# Fitting a nanobody to a helical bacterial protein

A helical surface that mixes hydrophobic and charged side chains poses a double problem: a binder must cover the former without leaving the latter stripped of both water and partners. Here that surface belonged to an addiction module component from Pseudomonadota, and the binder was a nanobody.

Target sequence: MSVSFDYDKALENPALAFDTPEAVLSQAGLSDAQKIEILRRWLFDATEIADAEAEGMEADRPLLERRVALALESLTNGNDVEPA

Starting nanobody: QVQLQESGGGLVQAGGSLRLSCAASERILSIFEMGWFRQGPGKEREFAAAILVKFGITYYADSVKGRFTISRDNDKNTVYLQMNSLKPDDTAVYYCAADRYFPPGLIEDEGAYSYWGQGTQVTVSS

Co-folded model of the target and the binder:
């Protein structure tokens, strides 16, 4: 068992690994690059679901999209971002 | 299939500005990410800038940060790269790239993008 956070598992399914997008920002053991990649994956997942539901169904996913986008923006807005 | 067409390249004096355009064959809101890469003479192709199209979240290489701005115009299905304070080292073929899906890897990696334009030459003279 790793003594650090399981980045690969979190990247595979961010919504299972974190209760909220904001929790990614405060997760110990993750670099800014790792946080960015997790939030990009989460944003893609949330967008995929919202696009499918927009075809005539209601969804609460636009709120999640916004929260993920804001968390991601806080890491990338004007900041130097180093690749992993 | 997404087809990309770059335009706006040319010759410009150092310190000048150019705006590159990348027109997509589909609505850019159906595209997850778009970016610009460049390849200078005798160099490997390198990341310049990217945008998560739906949300307007932007990324820049350190070498262009503060001088280049990526933006989008959804009505025209076009992404722009505004290049200011140009230097001779910015001379390169600039390629537009896009992907509909989350690819493995980082946004600055070429492997993150499935669709590529033909490139437009930018030459910055001293």

The structures were modeled, so every binding effect is a prediction rather than a measurement. Residues are numbered sequentially along each chain, not by an antibody scheme, and belong to the nanobody unless assigned to the target. Each step modified the baseline, the best design up to that point.

## 1. Positions 52 and 101

Isoleucine in place of Leu52 in CDR2, with glycine in place of Tyr101 in CDR3, was predicted to boost binding. The starting nanobody had no reliable placement on the target, but now Ile52 rested against target Leu43 and Gly101 grazed target Phe44. A better hydrophobic fit or the removal of a bulky ring may have helped. Both replacements entered the baseline.

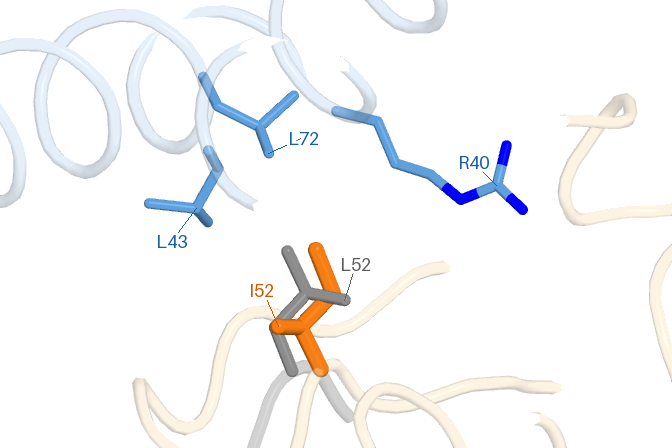
Isoleucine (new, orange) in place of Leu52 (old, gray), with target Arg40, Leu43 and Leu72 in blue. Here and below, any dashes link polar atoms that lie close in one sampled model; the text counts only contacts that most of the models share.

## 2. Positions 55, 58 and 105

A variant with isoleucine in place of Phe55 and asparagine in place of Thr58 in CDR2, plus threonine in place of Gly105 in CDR3, was predicted to bind more weakly. Phe55 had covered target Leu43, Glu65 and Ala69, Thr58 had brushed target Thr76 and Asn77, and the Gly105 backbone had hydrogen-bonded to target Arg40. The variant could not be placed reliably, perhaps because it lacked the broad ring or the flexible glycine.

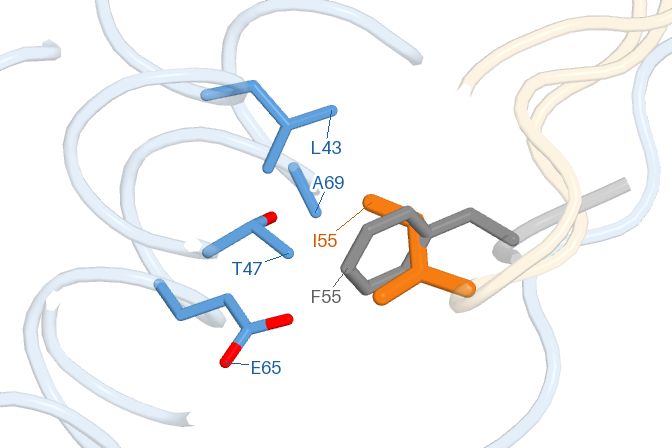
Isoleucine in place of Phe55, with target Leu43, Glu65 and Ala69.

## 3. Positions 32 and 108

Histidine in place of Phe32 in CDR1 and aspartate in place of Glu108 in CDR3 were predicted to diminish binding. Phe32 had lain against target Arg40, Leu43 and Phe44, and Glu108 against target Pro83. No dependable complex emerged. Histidine, being more polar, plausibly suited that largely hydrophobic patch less well.

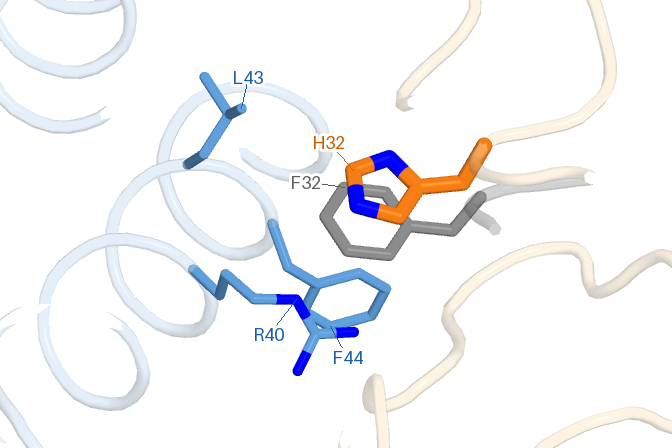
Histidine in place of Phe32, with target Arg40, Leu43 and Phe44.

## 4. Positions 52, 104 and 105

With leucine in place of Ile52 and serines in place of Pro104 and Gly105 in CDR3, the nanobody was predicted to bind more weakly. Its placement again became uncertain. Pro104 had lacked a steady contact, so the likelier causes were disturbances to Ile52 on target Leu43 or to the Gly105 bond with target Arg40.

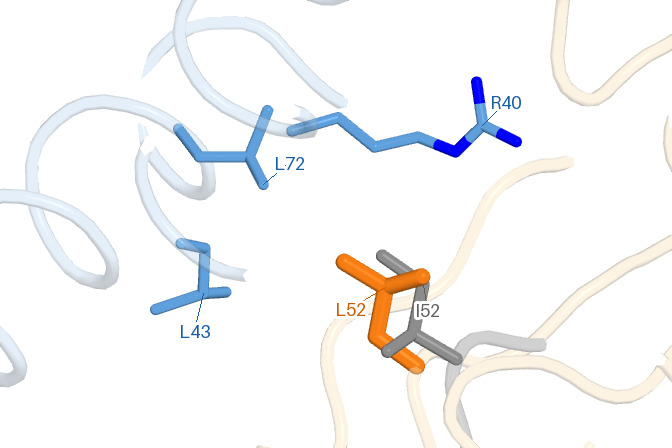
Leucine in place of Ile52, with target Arg40, Leu43 and Leu72.

## 5. Positions 55 and 105

Asparagine in place of Phe55 and proline in place of Gly105 were predicted to diminish binding greatly. No convincing arrangement remained. Asparagine offered little hydrophobic surface for target Leu43 and Ala69, while proline may have distorted the backbone that had bonded to target Arg40.

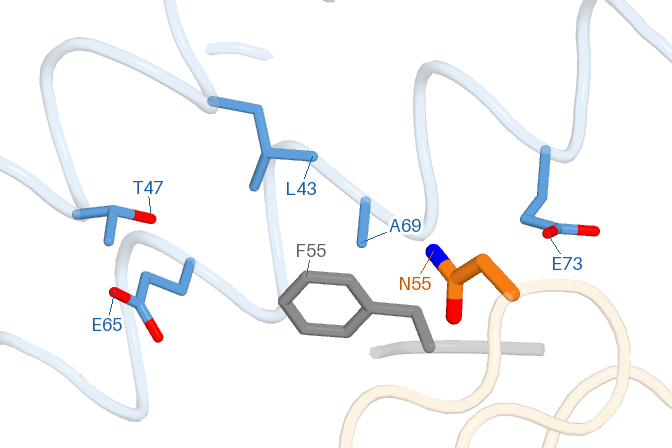
Asparagine in place of Phe55, with target Leu43, Glu65 and Ala69.

## 6. Positions 102 and 106

Glycine in place of Phe102 and proline in place of Leu106, both in CDR3, gave a design predicted to bind more tightly. Their own contacts, with target Phe44 and Glu37 respectively, became lighter. However, Pro103 now met target Arg41 and Phe44, and Tyr59 in CDR2 met target Arg40, suggesting that less bulk let other residues settle closer. Both replacements were kept.

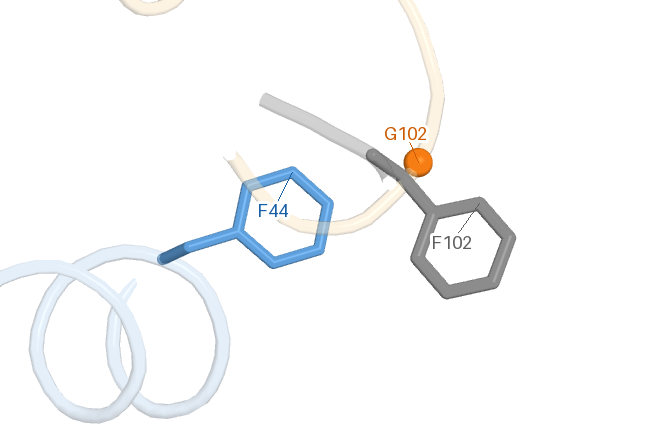
Glycine in place of Phe102, with target Phe44.

## 7. Positions 100 and 107

Tyrosine in place of Arg100 and tryptophan in place of Ile107, both in CDR3, were predicted to diminish binding. Ile107 had leaned on target Arg40 and made a backbone hydrogen bond to target Glu37. Tryptophan added target Ile36 but lost that bond, possibly a poor exchange. Position 100 had no lasting contact in either form.

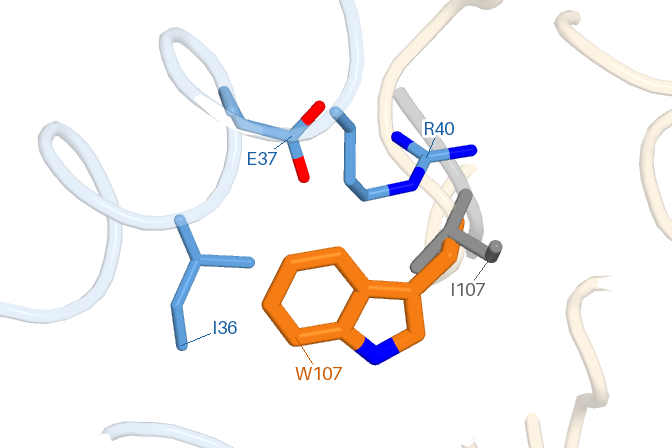
Tryptophan in place of Ile107, with target Ile36, Glu37 and Arg40.

## 8. Positions 107 and 108

Pairing tryptophan in place of Ile107 with threonine in place of Glu108 produced a variant predicted to bind more weakly. Trp107 kept the backbone bond to target Glu37 and lay against target Ile36, Glu37 and Arg40, while position 108 had no steady partner before or after. These contacts did not explain the decline.

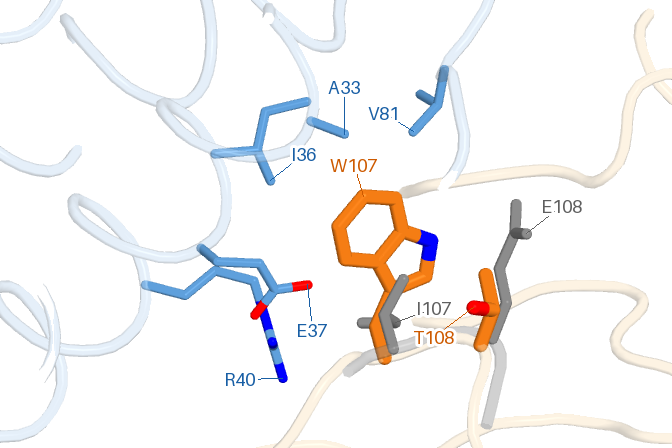
Tryptophan in place of Ile107 and threonine in place of Glu108, with target Ile36, Glu37 and Arg40.

## 9. Positions 100, 107 and 108

Together, tyrosine in place of Arg100, tryptophan in place of Ile107 and threonine in place of Glu108 were predicted to boost binding. The nanobody shifted, and Trp107 spanned target Ile36, Arg40 and Leu72 while retaining the bond to target Glu37. Tyr100 grazed target Phe44, and the Thr58 backbone gained a hydrogen bond to target Thr76.

These gains apparently outweighed packing lost by Phe32, Tyr59 and Pro103 on target Leu43, Arg40 and Phe44, respectively. All three replacements were carried forward. Since the pairs in steps 7 and 8 had each fallen short, the benefit seemed to depend on the combination.

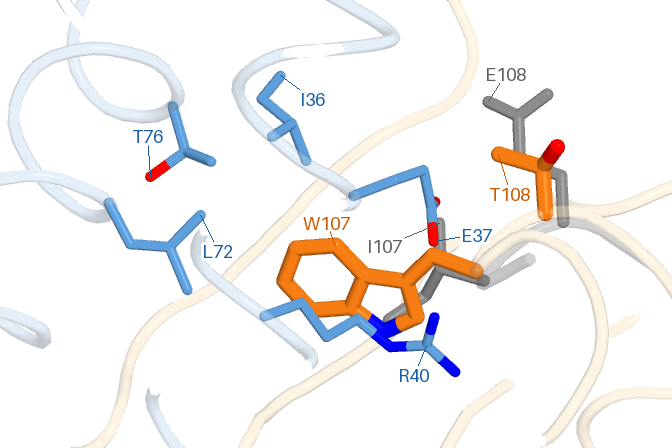
Tryptophan in place of Ile107 and threonine in place of Glu108, with target Ile36, Glu37, Arg40 and Leu72.

## 10. Positions 55 and 101

Leucine in place of Phe55 and aspartate in place of Gly101 were predicted to diminish binding. The smaller leucine kept target Leu43 but missed target Glu65 and Ala69, and aspartate put a charge beside the nonpolar target Phe44. Either may have been costly. Although Pro103 regained target Phe44, Thr58 lost its bond to target Thr76.

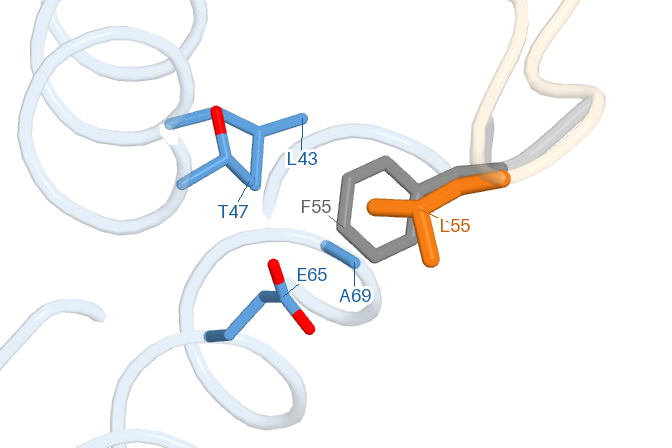
Leucine in place of Phe55, with target Leu43, Glu65 and Ala69.

## 11. Positions 33 and 102

With valine in place of Glu33 in CDR1 and tryptophan in place of Gly102, the design was predicted to bind far more weakly. It had no trustworthy placement. Valine could not reproduce the Glu33 salt bridge to target Arg40, and tryptophan may have crowded target Phe44, but the two effects could not be separated.

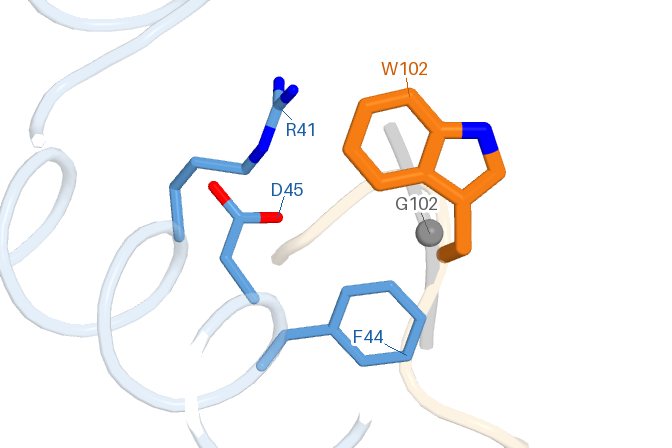
Tryptophan in place of Gly102, with target Arg41, Phe44 and Asp45.

## 12. Positions 102 and 107

Phenylalanine in place of Gly102 and isoleucine in place of Trp107, both reversions, were predicted to diminish binding sharply. The nanobody moved, bringing Phe102 and Pro104 onto target Phe44 and Tyr59 from target Ile36 to Leu72. Position 107 gave up target Ile36 and Leu72, and the Thr58 hydrogen bond disappeared. The new packing apparently could not repay those losses.

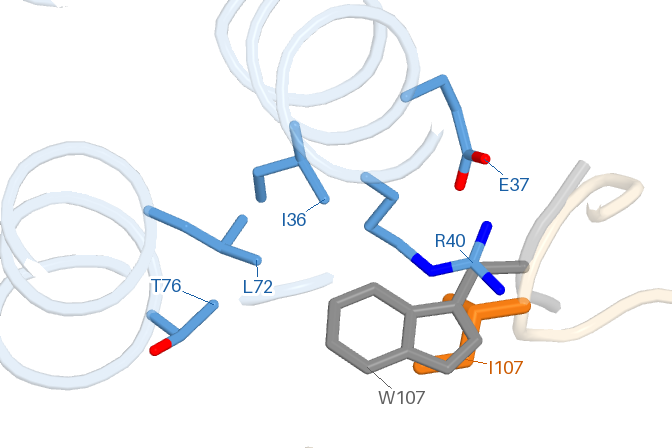
Isoleucine in place of Trp107, with target Ile36, Arg40 and Leu72.

## 13. Positions 54 and 101

Arginine in place of Lys54 in CDR2 and isoleucine in place of Gly101 yielded a nanobody predicted to bind much more weakly. Lysine had formed a salt bridge with target Glu65, whereas arginine paired with target Asp51 and lay against target Thr47. Ile101 pressed on target Phe44, and Thr58 lost its bond. The redirected charge or added bulk may have unsettled the fit.

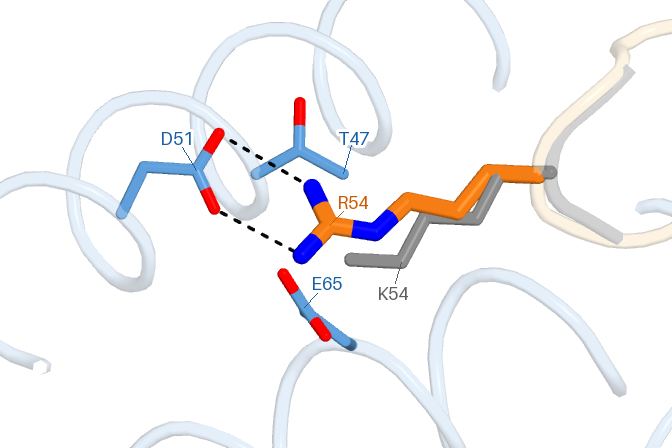
Arginine in place of Lys54, with target Thr47, Asp51 and Glu65.

## 14. Positions 104 and 109

Serines in place of Pro104 and Asp109 in CDR3 were predicted to boost binding. Pro104 had only brushed target Arg41, and neither Asp109 nor the serines held a steady contact. The effect was probably indirect, because the nanobody shifted and Pro103 recovered its packing on target Phe44. This variant became the baseline.

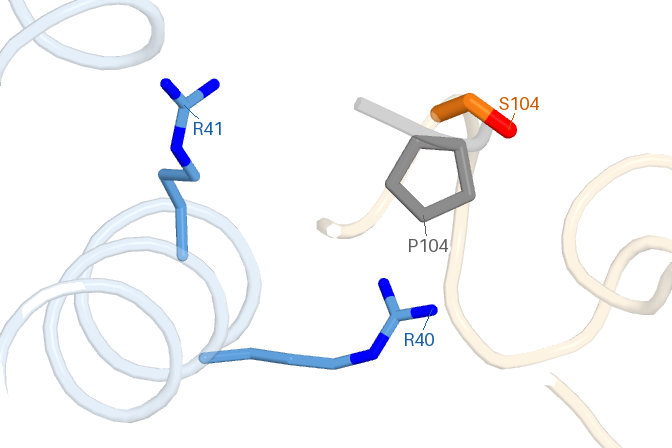
Serine in place of Pro104, with target Arg40 and Arg41.

## 15. Positions 52, 53 and 103

Leucine in place of Ile52, proline in place of Val53 and serine in place of Pro103 were predicted to diminish binding severely. No reliable complex was found. Pro103 had covered target Arg40, Arg41 and Phe44, a role that polar serine seemed unlikely to fill. Val53 had no steady contact, but either CDR2 replacement could have disturbed the packing of position 52 on target Leu43.

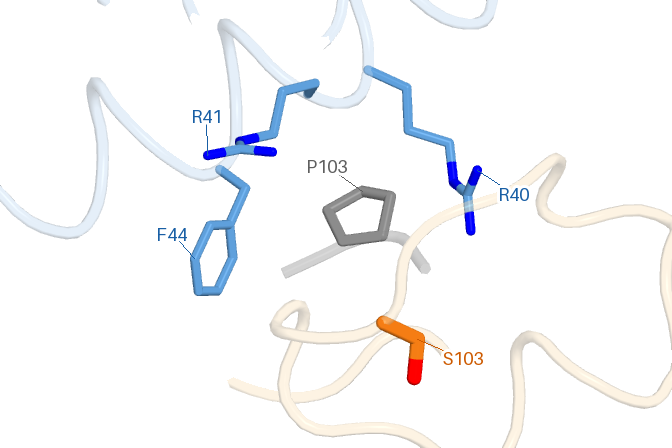
Serine in place of Pro103, overlaid on the baseline's pose, with target Arg40, Arg41 and Phe44.

## 16. Positions 58 and 112

A design with arginine in place of Thr58, plus lysine in place of Ala112 in CDR3, was predicted to bind far more weakly. At position 58, the backbone bond to target Thr76 gave way to a glancing contact. Where alanine had grazed target Arg40, lysine brought a like charge close, probably causing repulsion.

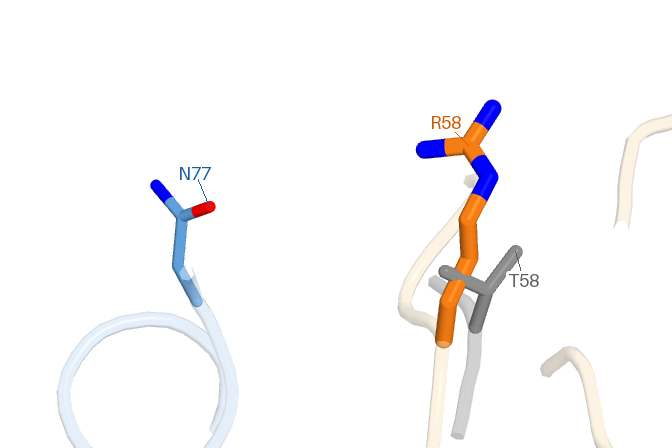
Arginine in place of Thr58, with target Asn77.

## 17. Positions 55 and 107

Tyrosine in place of Phe55 and phenylalanine in place of Trp107 were predicted to diminish binding. Tyr55 preserved the ring's contacts and added a hydrogen bond to target Glu65, and Tyr59 regained target Arg40. However, the smaller Phe107 missed target Leu72 and Thr76, both of which tryptophan had reached. That loss may have outweighed the gains.

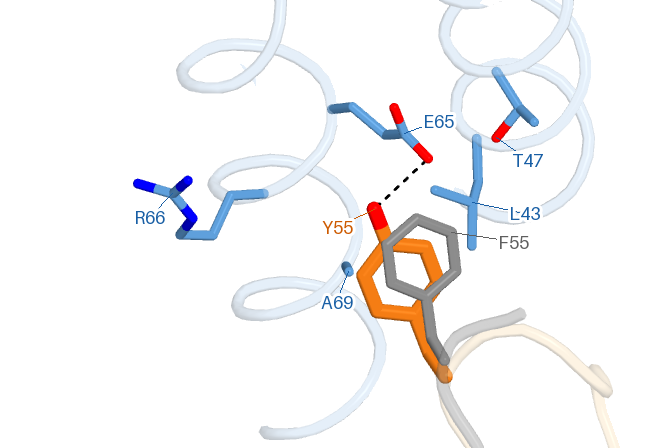
Tyrosine in place of Phe55, with target Leu43, Glu65 and Ala69.

## 18. Positions 55 and 101

With leucine in place of Phe55 and serine in place of Gly101, the nanobody was predicted to bind much more weakly. Leu55 fell short of target Ala69 and Tyr59 left target Ile36, while Ser101, like glycine, merely skimmed target Phe44. A new salt bridge from Lys54 to target Asp51 apparently did not compensate.

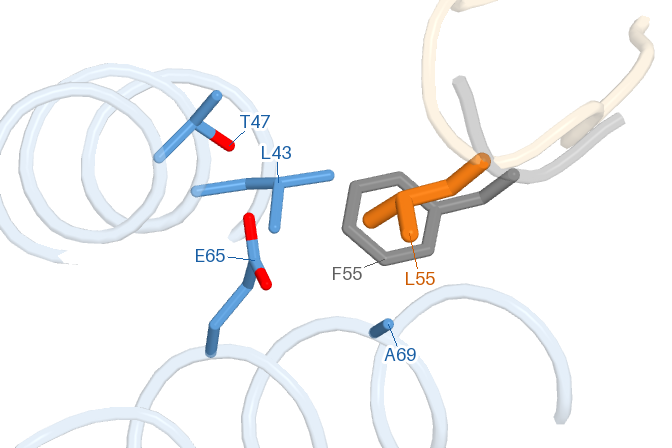
Leucine in place of Phe55, with target Leu43, Thr47, Glu65 and Ala69.

## The resulting design

The best design came from step 14 and retained the replacements of steps 1, 6 and 9. It was predicted to bind far more tightly than the start, although its modeled interface was only moderately certain.

Final nanobody: QVQLQESGGGLVQAGGSLRLSCAASERILSIFEMGWFRQGPGKEREFAAAIIVKFGITYYADSVKGRFTISRDNDKNTVYLQMNSLKPDDTAVYYCAADYGGPSGPWTSEGAYSYWGQGTQVTVSS

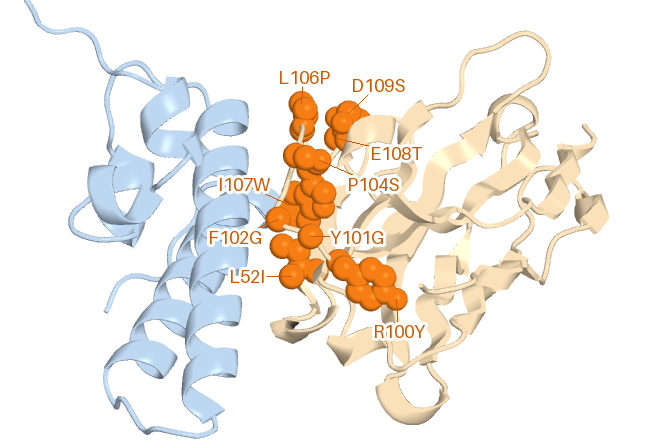
The whole final complex, with the target pale blue, the nanobody pale orange and side chains that differ from the start as orange spheres.

## What the predictions favored

The predictions favored broad hydrophobic coverage of the helices. Aromatic Phe32 and branched Ile52 met target Leu43, Phe55 extended from there to target Glu65 and Ala69, and Ile57 covered target Ala69, Leu72 and Glu73. Tyr59 lay on target Ile36 and Thr76, and compact Pro103 on target Arg40, Arg41 and Phe44. The large Trp107 reached target Ile36, Arg40, Leu72 and Thr76, but was favored only alongside Tyr100 and Thr108.

Polar contacts completed the interface. Acidic Glu33 paired with target Arg40, and basic Lys54 with target Glu65. The backbones of Thr58, Gly105 and Trp107 bonded to target Thr76, Arg40 and Glu37, respectively.

Because every step changed several residues, rules for single positions remained inferences. Within that limit, the predictions favored keeping glycine at 101, 102 and 105, and avoiding smaller side chains at 55 and 107, polar ones at 32 and 103, positive charge beside target Arg40, and new contacts gained at the expense of backbone hydrogen bonds.